A binder for this site on a bacterial DUF1643 domain-containing protein faces a mixed chemical problem: the surface combines charged side chains, exposed hydrophobic groups and open stretches of backbone, and any polar group that loses its water needs a new partner.

Target sequence: MKQTFKHRPGLHIEAEFSKENSPVFRYRLSATKTGASNNPKSVCAIMQNPSYACVEFADKSVQVLERVVFEKPYPEFEGVERLIIVNQFAFIQTNDFAGRNDQVGRNNDAAIESALSEAEIILLAWGKDNGFSDRKETIERMIEKQKDKVLLQLAGIHHELFMTALLKNIAPNKAISLGRQKAPLVPRSGFCRR

Starting minibinder, 85 residues: MREAKVQLIPSPDGNSMIRYYDDGTSRTFAIIDFELSEDEENIYLTIALMDDYGDIKEVTFIRAKDGSLFLQEENGTVYEARIED

In silico complex, binder last:
């Protein structure tokens, strides 16, 4: 069983999956602040492919994006009330994702286009080197059709800001040696599969 | 004996990155967010790391009152850490 995470508090979660009993595709996951306006200011985040997040629980990537967009004081996200997550590929897979064409999902391009239309902010969150250039090019062409959107790329926080926090609280230097002195404190959650 | 090290580096664009070195290989992550917290015994710096494929994990640096430093990986594994130089 995979380790599960809670969605951040105060969010209404919706998701669109393929229709079989054990869905293989997730086309969209959205998180909207409870009490949001009827036309919430929205961010469309585009990731590589979904893991196991659903309405009931998050995965780590979804949880971190929810925190970054809704709970941090980043001026880029001021006034945002909804996060929409779409993917280059809709195929649900946690590890060793191959990125084949049959993993895109037949409804995925339509889901991406809809999310881009709904959002004022487009956040690229698929990483620098996933290597799926055909999907990136296709999605970039979809983005080019949009007007008046803010385009952001998820990247590291400013180095000087992080180093100030680190040096004040944790370590005075940039290099830290790790000694391997302890076994894992808890069993891996995925190892407990039936 | 294994060689394991983490190094905090700026990217060419001035953004924060962390590089892990282990057994002659390395992996680099962008530090996209952090949170500080504290209890009676420790200071915790939890950092969100994004790999080159956009997958995000969280790890935590822990500084105890006696000055001991640890790094806890997302799976719960704890390493004793030492600041170099």
């Amino acid at each position: 069983m995979k380790q599960t995470f809670k969605h951040r508090p105060g969010l209404h979660i919706e998701a669109e999956f393929s229709k079989e009993n054990s869905p293989v595709f997730r086309y969209r996951l959205s998180a909207t602040k409870t009490g949001a306006s009827n036309n919430p200011k929205s961010v469309c985040a585009i990731m590589q492919n979904p893991s196991y997040a659903c309405v009931e629980f998050a995965d780590k990537s979804v949880q971190v994006l929810e925190r970054v967009v809704f709970e941090k004081p980043y001026p880029e996200f001021e006034g945002v009330e909804r996060l929409i997550i779409v993917n280059q590929f809709a195929f649900i897979q946690t590890n060793d994702f191959a990125g084949r064409n049959d993993q895109v999902g037949r409804n995925n391009d339509a889901a991406i286009e809809s999310a881009l239309s709904e959002a004022e902010i487009i956040l690229l969150a698929w990483g620098k080197d996933n290597g799926f250039s055909d999907r990136k090019e296709t999605i970039e062409r979809m983005i080019e059709k949009q007007k008046d959107k803010v385009l952001l790329q998820l990247a590291g926080i400013h180095h000087e800001l992080f180093m100030t926090a680190l040096l004040k609280n944790i370590a005075p230097n940039k290099a830290i040696s790790l000694g391997r002195q302890k076994a894992p404190l808890v069993p891996r959650s995925g190892f407990c599969r039936r | 004996m294994r060689e394991a090290k983490v190094q905090l580096i700026p990217s060419p664009d001035g953004n924060s990155m962390i590089r892990y070195y282990d057994d002659g290989t390395s992996r680099t992550f962008a530090i996209i967010d952090f949170e500080l917290s504290e209890d009676e015994e420790n200071i915790y710096l939890t950092i969100a790391l994004m790999d080159d494929y956009g997958d995000i994990k969280e790890v935590t640096f822990i500084r105890a009152k006696d000055g001991s430093l640890f790094l806890q990986e997302e799976n719960g594994t704890v390493y004793e850490a030492r600041i170099e130089d």

All structures and effects on binding here come from computation, and none is measured. Each trial alters the parent sequence, meaning the best design so far, and replacements carry forward only if they improve on it.

What does D33W, in the binder's third strand, do to predicted affinity?

Predicted affinity decreases. Asp33 forms salt bridges with target Arg67 and Lys72 and a hydrogen bond with Tyr74. Tryptophan lies against target Val64, Arg67 and Lys72 in a shifted pose, but this packing apparently cannot repay the lost polar bonds.

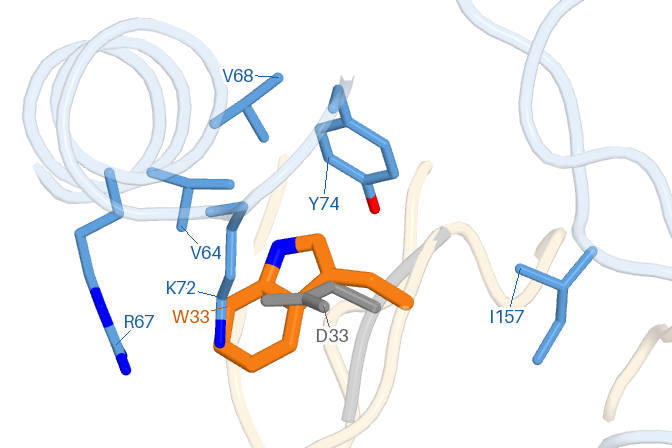
D33W near target Arg67, Lys72 and Tyr74, with the old side chain gray, the new one orange and target residues blue. Each close-up shows one of several predicted models, with close polar atoms joined by dashes; the description keeps to bonds found in a majority of the models.

How does E58D, which shortens an acid in the fifth strand, fare?

It comes out behind in the prediction. Glu58 pairs with target Lys60 and Arg67 and touches Val64, whereas aspartate reaches only Lys60. With the charge unchanged, reach seems to matter.

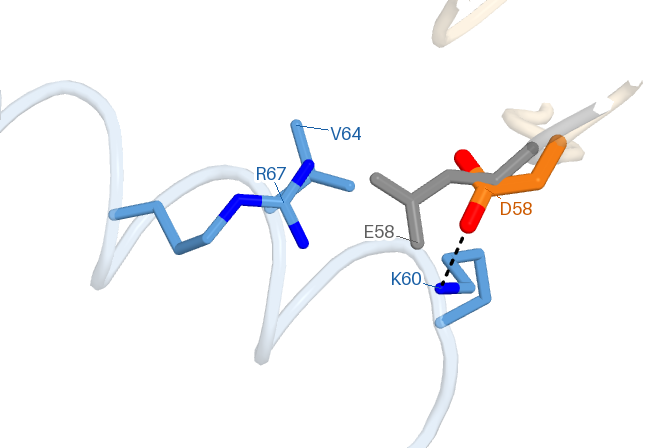
E58D beside target Lys60, Val64 and Arg67.

What happens when D33V puts a small, branched side chain in the third strand?

Computed binding goes down. Valine keeps aspartate's packing against target Val68 and Lys72 but cannot form its salt bridges or hydrogen bond. Together with D33W, this suggests that the carboxylate matters more than size.

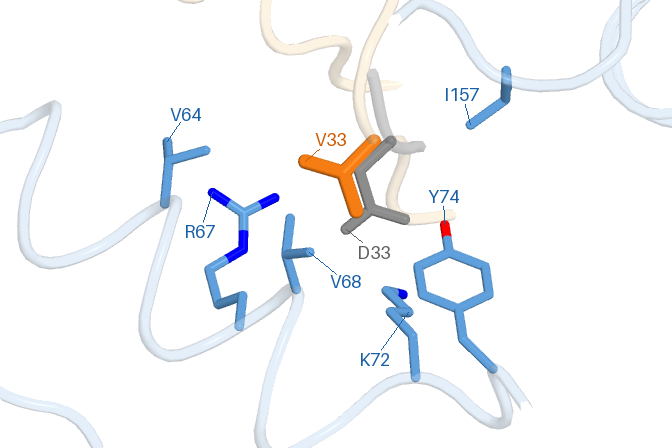
D33V among target Arg67, Val68, Lys72 and Tyr74.

What is the effect of A64R/E80N, in the fifth and seventh strands?

The predicted effect is positive, and this design becomes the parent sequence. Binder position 64 has no stable target contact before or after, while Asn80 loses the backbone hydrogen bond that Glu80 makes to target Gly179. The contacts do not explain the gain, and neither replacement can be credited alone.

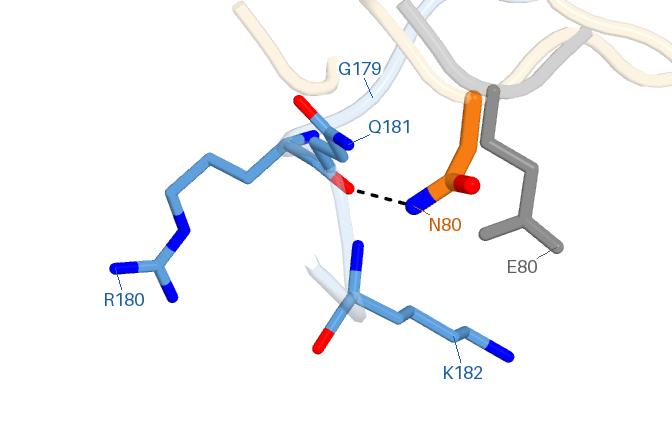
E80N near target Gly179, Arg180, Gln181 and Lys182.

How does K5R/Y44M, in the first and fourth strands, compare with the parent sequence?

The pair is predicted to be harmless but offers no gain, so it is not kept. Binder position 5 stays out of the interface, and Met44 only grazes target Ile170, where tyrosine has no lasting contact.

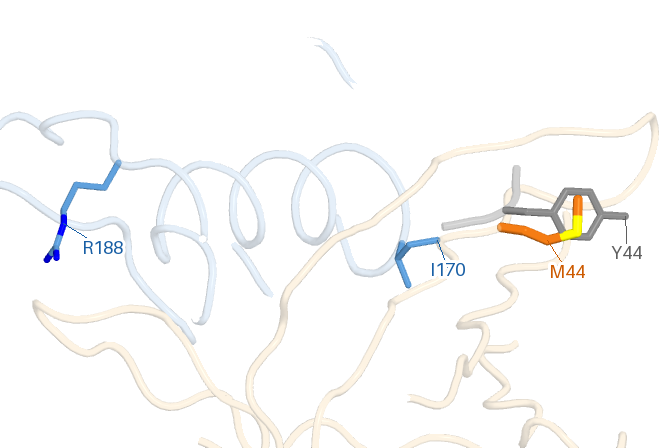
Y44M near target Ile170 and Arg188.

What follows from M50L, a hydrophobic exchange in the fourth strand?

It is predicted to be harmful. Both side chains rest on target Leu154, so the contacts give no clear cause. Flexible, unbranched methionine may simply fit that surface better.

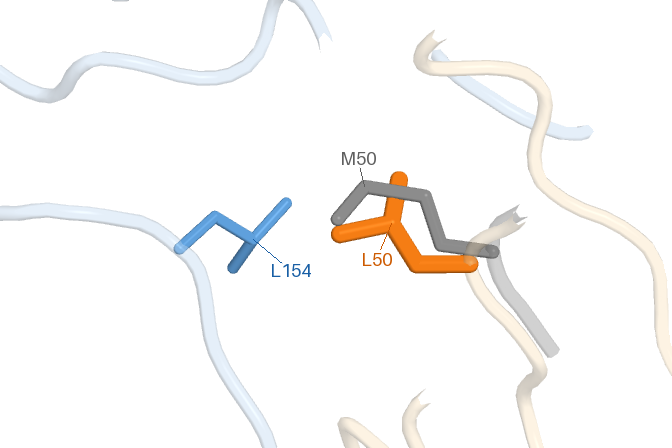
M50L beside target Leu154.

Does T77I, in the seventh strand, change computed binding?

Yes, computed binding goes down sharply. Neither side chain steadily touches the target. Elsewhere, binder Glu35 loses its salt bridge to target Arg67, and binder Glu74 leaves target Lys60, but how the replacement would cause this is unclear.

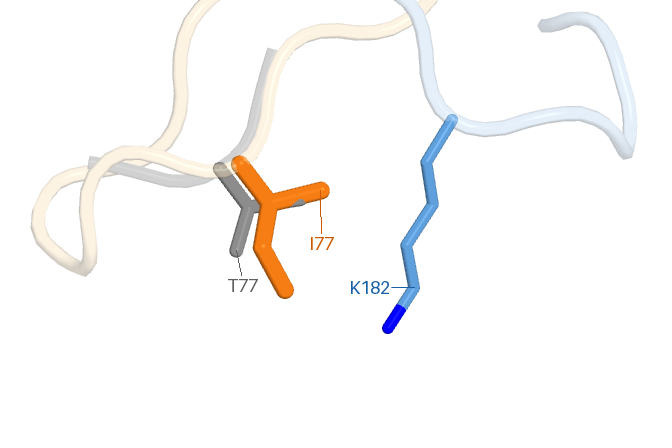
T77I with target Lys182.

Where does A4S/E35W, in the first and third strands, leave the design?

It comes out about level in the prediction and is not kept. Binder position 4 has no stable contact in either design. Trp35 gives up glutamate's salt bridge to target Arg67 but still lies against Arg67 and Lys72. The pose shifts and adds a backbone hydrogen bond from binder Gly14 to target His159, which may help offset the loss.

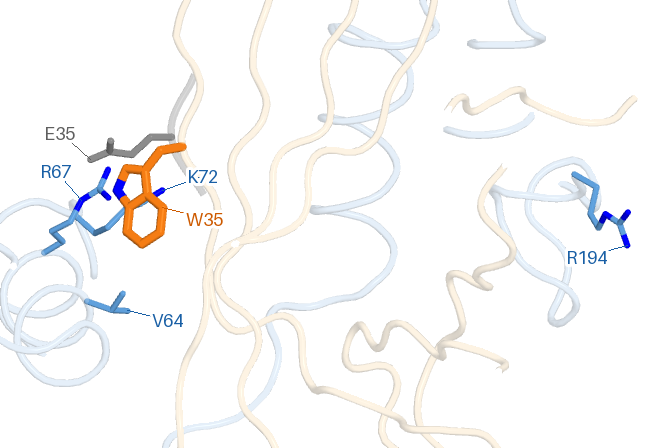
E35W beside target Arg67 and Lys72.

What does Q72R/V78I do in the sixth and seventh strands?

Predicted affinity decreases. Binder position 72 remains unengaged, while Ile78 gains contact with target Phe191. Binder Glu35 and Leu45, however, part from target Arg67 and Ile170 respectively, which may outweigh that gain.

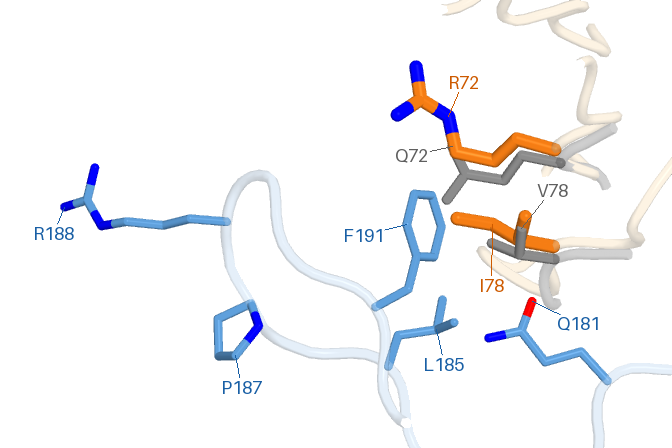
Q72R/V78I near target Leu185, Pro187 and Phe191.

How does the design respond to A81R, in the seventh strand?

The predicted effect is negative. Neither alanine nor arginine holds a target contact, but the pose moves. Backbone hydrogen bonds form to target Ile157 and His159, while binder Leu8 and Phe34 lose packing on target Leu166 and Leu161 respectively. The hydrophobic losses may count for more.

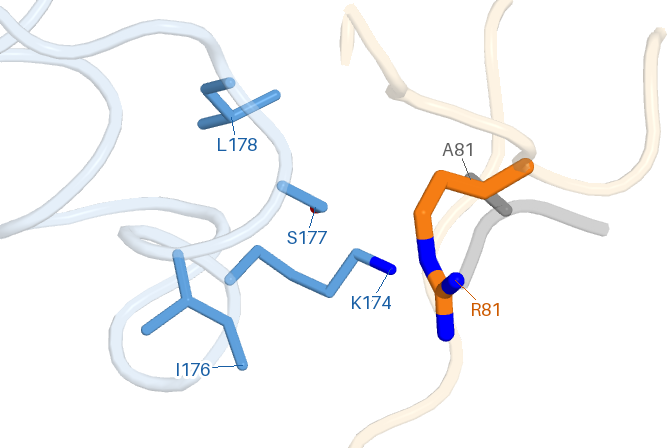
A81R near target Lys174, Ile176, Ser177 and Leu178.

What comes of I31Q/E58Y, in the third and fifth strands?

It comes out far behind in the prediction. Gln31 makes a backbone hydrogen bond to target Ile157 but lacks isoleucine's packing on Phe162. Tyr58 touches target Phe5, Lys60 and Val64 and hydrogen-bonds to Gln63 and Arg67, yet forfeits glutamate's salt bridges. The pose also shifts, and either replacement could be responsible.

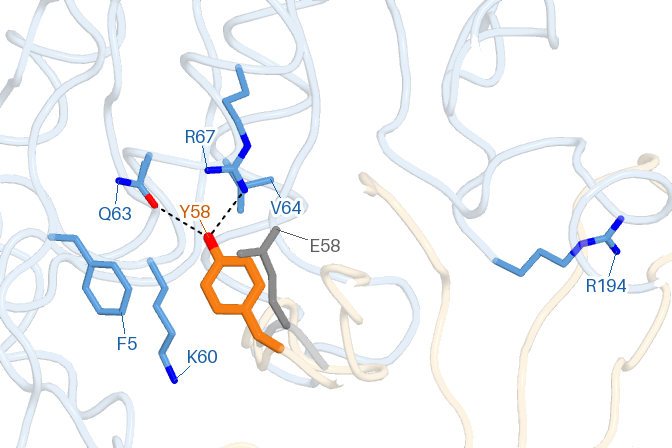
E58Y among target Phe5, Lys60, Gln63, Val64 and Arg67.

How does K57R/N75D, in the fifth strand and a loop, affect the prediction?

Computed binding goes down. Arg57 loses lysine's faint contact with target Lys60, and binder position 75 has no steady partner either way. Binder Asp33 and Glu35 both lose salt bridges to target Arg67, suggesting an indirect cost.

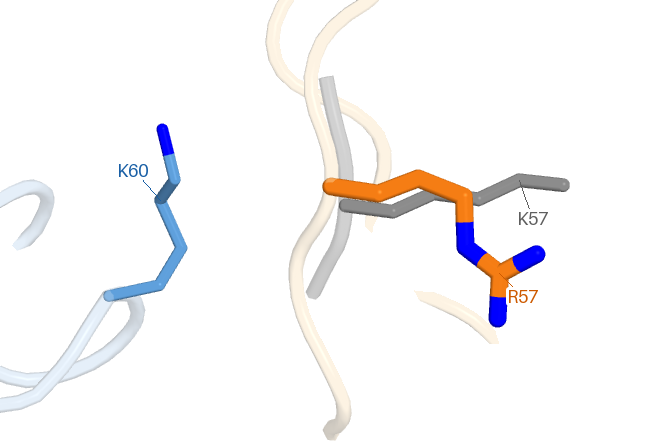
K57R near target Lys60.

What about P12Y/V78T, in a loop and the seventh strand?

Predicted affinity is essentially unchanged, and the parent sequence stays. Tyr12 brushes target Pro184, whereas proline has no regular contact, and binder position 78 remains unengaged. So light a touch probably buries little surface.

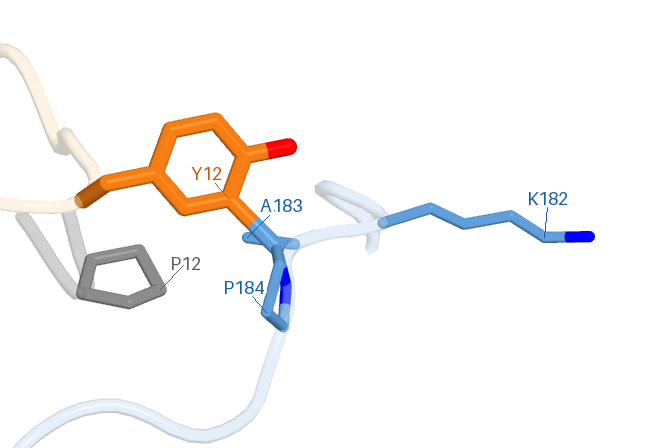
P12Y near target Lys182, Ala183 and Pro184, with the old binder laid onto the new pose.

What happens when R19F/E74W puts aromatic rings in the second strand and a loop?

The pair is predicted to be harmful. Neither ring finds a stable partner on the target. Binder Arg19 has no contact to lose, but Glu74's contact with target Lys60 disappears, and removing an acid near that lysine may contribute.

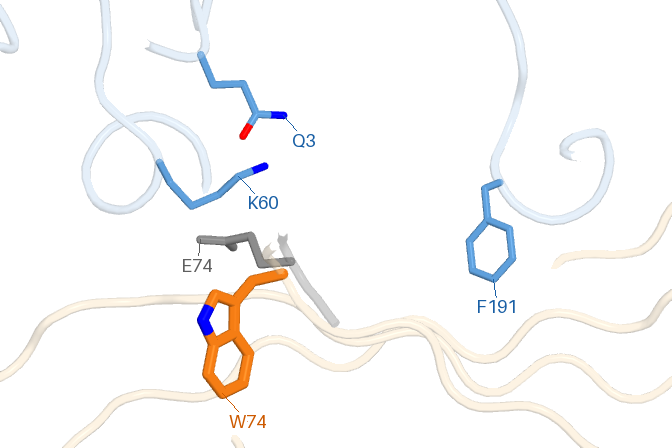
E74W near target Gln3, Lys60 and Phe191.

How does S37E/R63H, in the third and fifth strands, turn out?

The predicted effect is strongly negative. Binder position 37 stays off the target, while His63 hydrogen-bonds to the backbone of target Asn169, a residue that arginine only skims. Binder Glu35 loses its salt bridge to target Arg67, and binder Leu45 loses target Ile170. These losses may dominate, though neither replacement is tested alone.

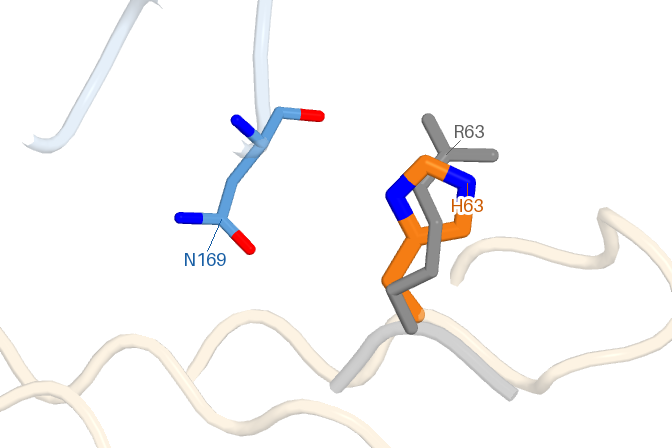
R63H beside target Asn169.

What does the charge reversal E35R do in the third strand?

Predicted affinity decreases greatly. A salt bridge with target Arg67 gives way to neighboring positive charges, the pose shifts, and binder Asp33 loses its hydrogen bond to target Tyr74. Since tryptophan is tolerated here alongside A4S, repulsion is a likelier cause than the missing acid alone.

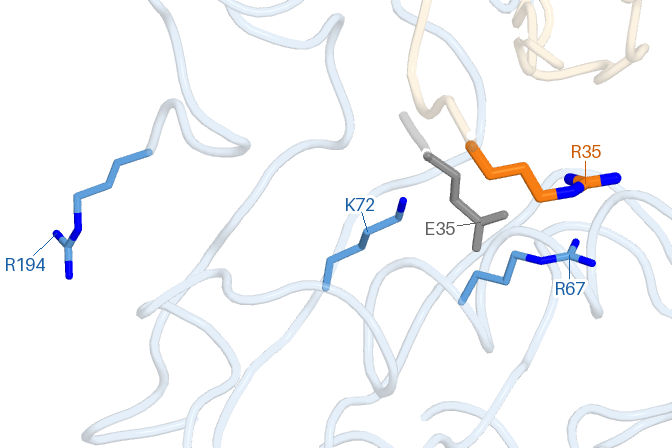
E35R near target Arg67, Lys72 and Arg194.

What is the effect of Q7Y, in the first strand?

It is predicted to be helpful and is kept. Neither glutamine nor tyrosine steadily contacts the target. In the shifted pose, however, binder Leu8 meets target Met163, binder Asn15 meets target Gly156, and binder Gly14 forms a backbone hydrogen bond with target His159. The benefit therefore appears indirect.

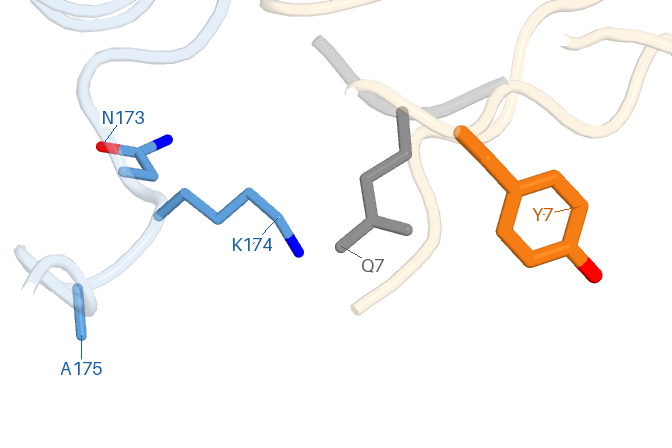
Q7Y near target Asn173, Lys174 and Ala175.

The best design overall carries Q7Y/A64R/E80N and comes out far ahead of the start in the prediction.

Final sequence: MREAKVYLIPSPDGNSMIRYYDDGTSRTFAIIDFELSEDEENIYLTIALMDDYGDIKEVTFIRRKDGSLFLQEENGTVYNARIED

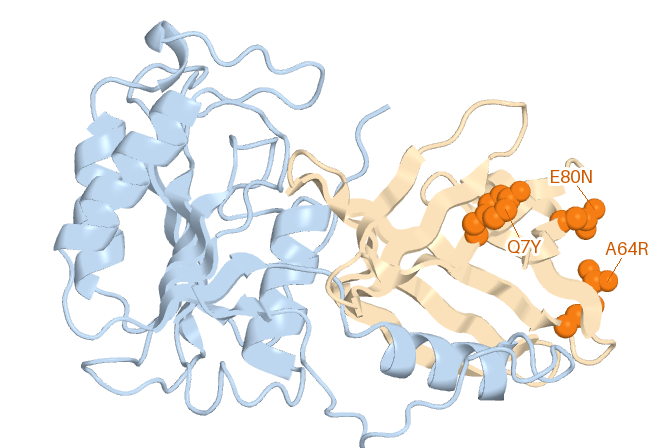
The final complex, with the target pale blue, the binder pale orange and side chains that differ from the start as orange spheres.

Against this target, the predictions favor acids facing its Lys60, Arg67 and Lys72: aspartate at binder position 33, the longer glutamate at 58, and glutamate at 35, where tryptophan also seems acceptable. They prefer methionine to leucine at binder position 50, against target Leu154.

In the final model, binder Leu8, Ile31, Phe34, Leu45, Ile47 and Phe61 cover the hydrophobic surface around target Phe162, Leu166 and Ile170, though none is tested alone. Binder Gly14, Ser16, Ile31 and Asp52 pair with the backbone of target loops. Binder Tyr7 and the Arg64/Asn80 pair are favored without steady contacts of their own.

The predictions argue against removing the acid at binder position 33, shortening it at 58 or reversing its charge at 35. They also disfavor T77I and A81R, so a position without target contacts should not be assumed free to change.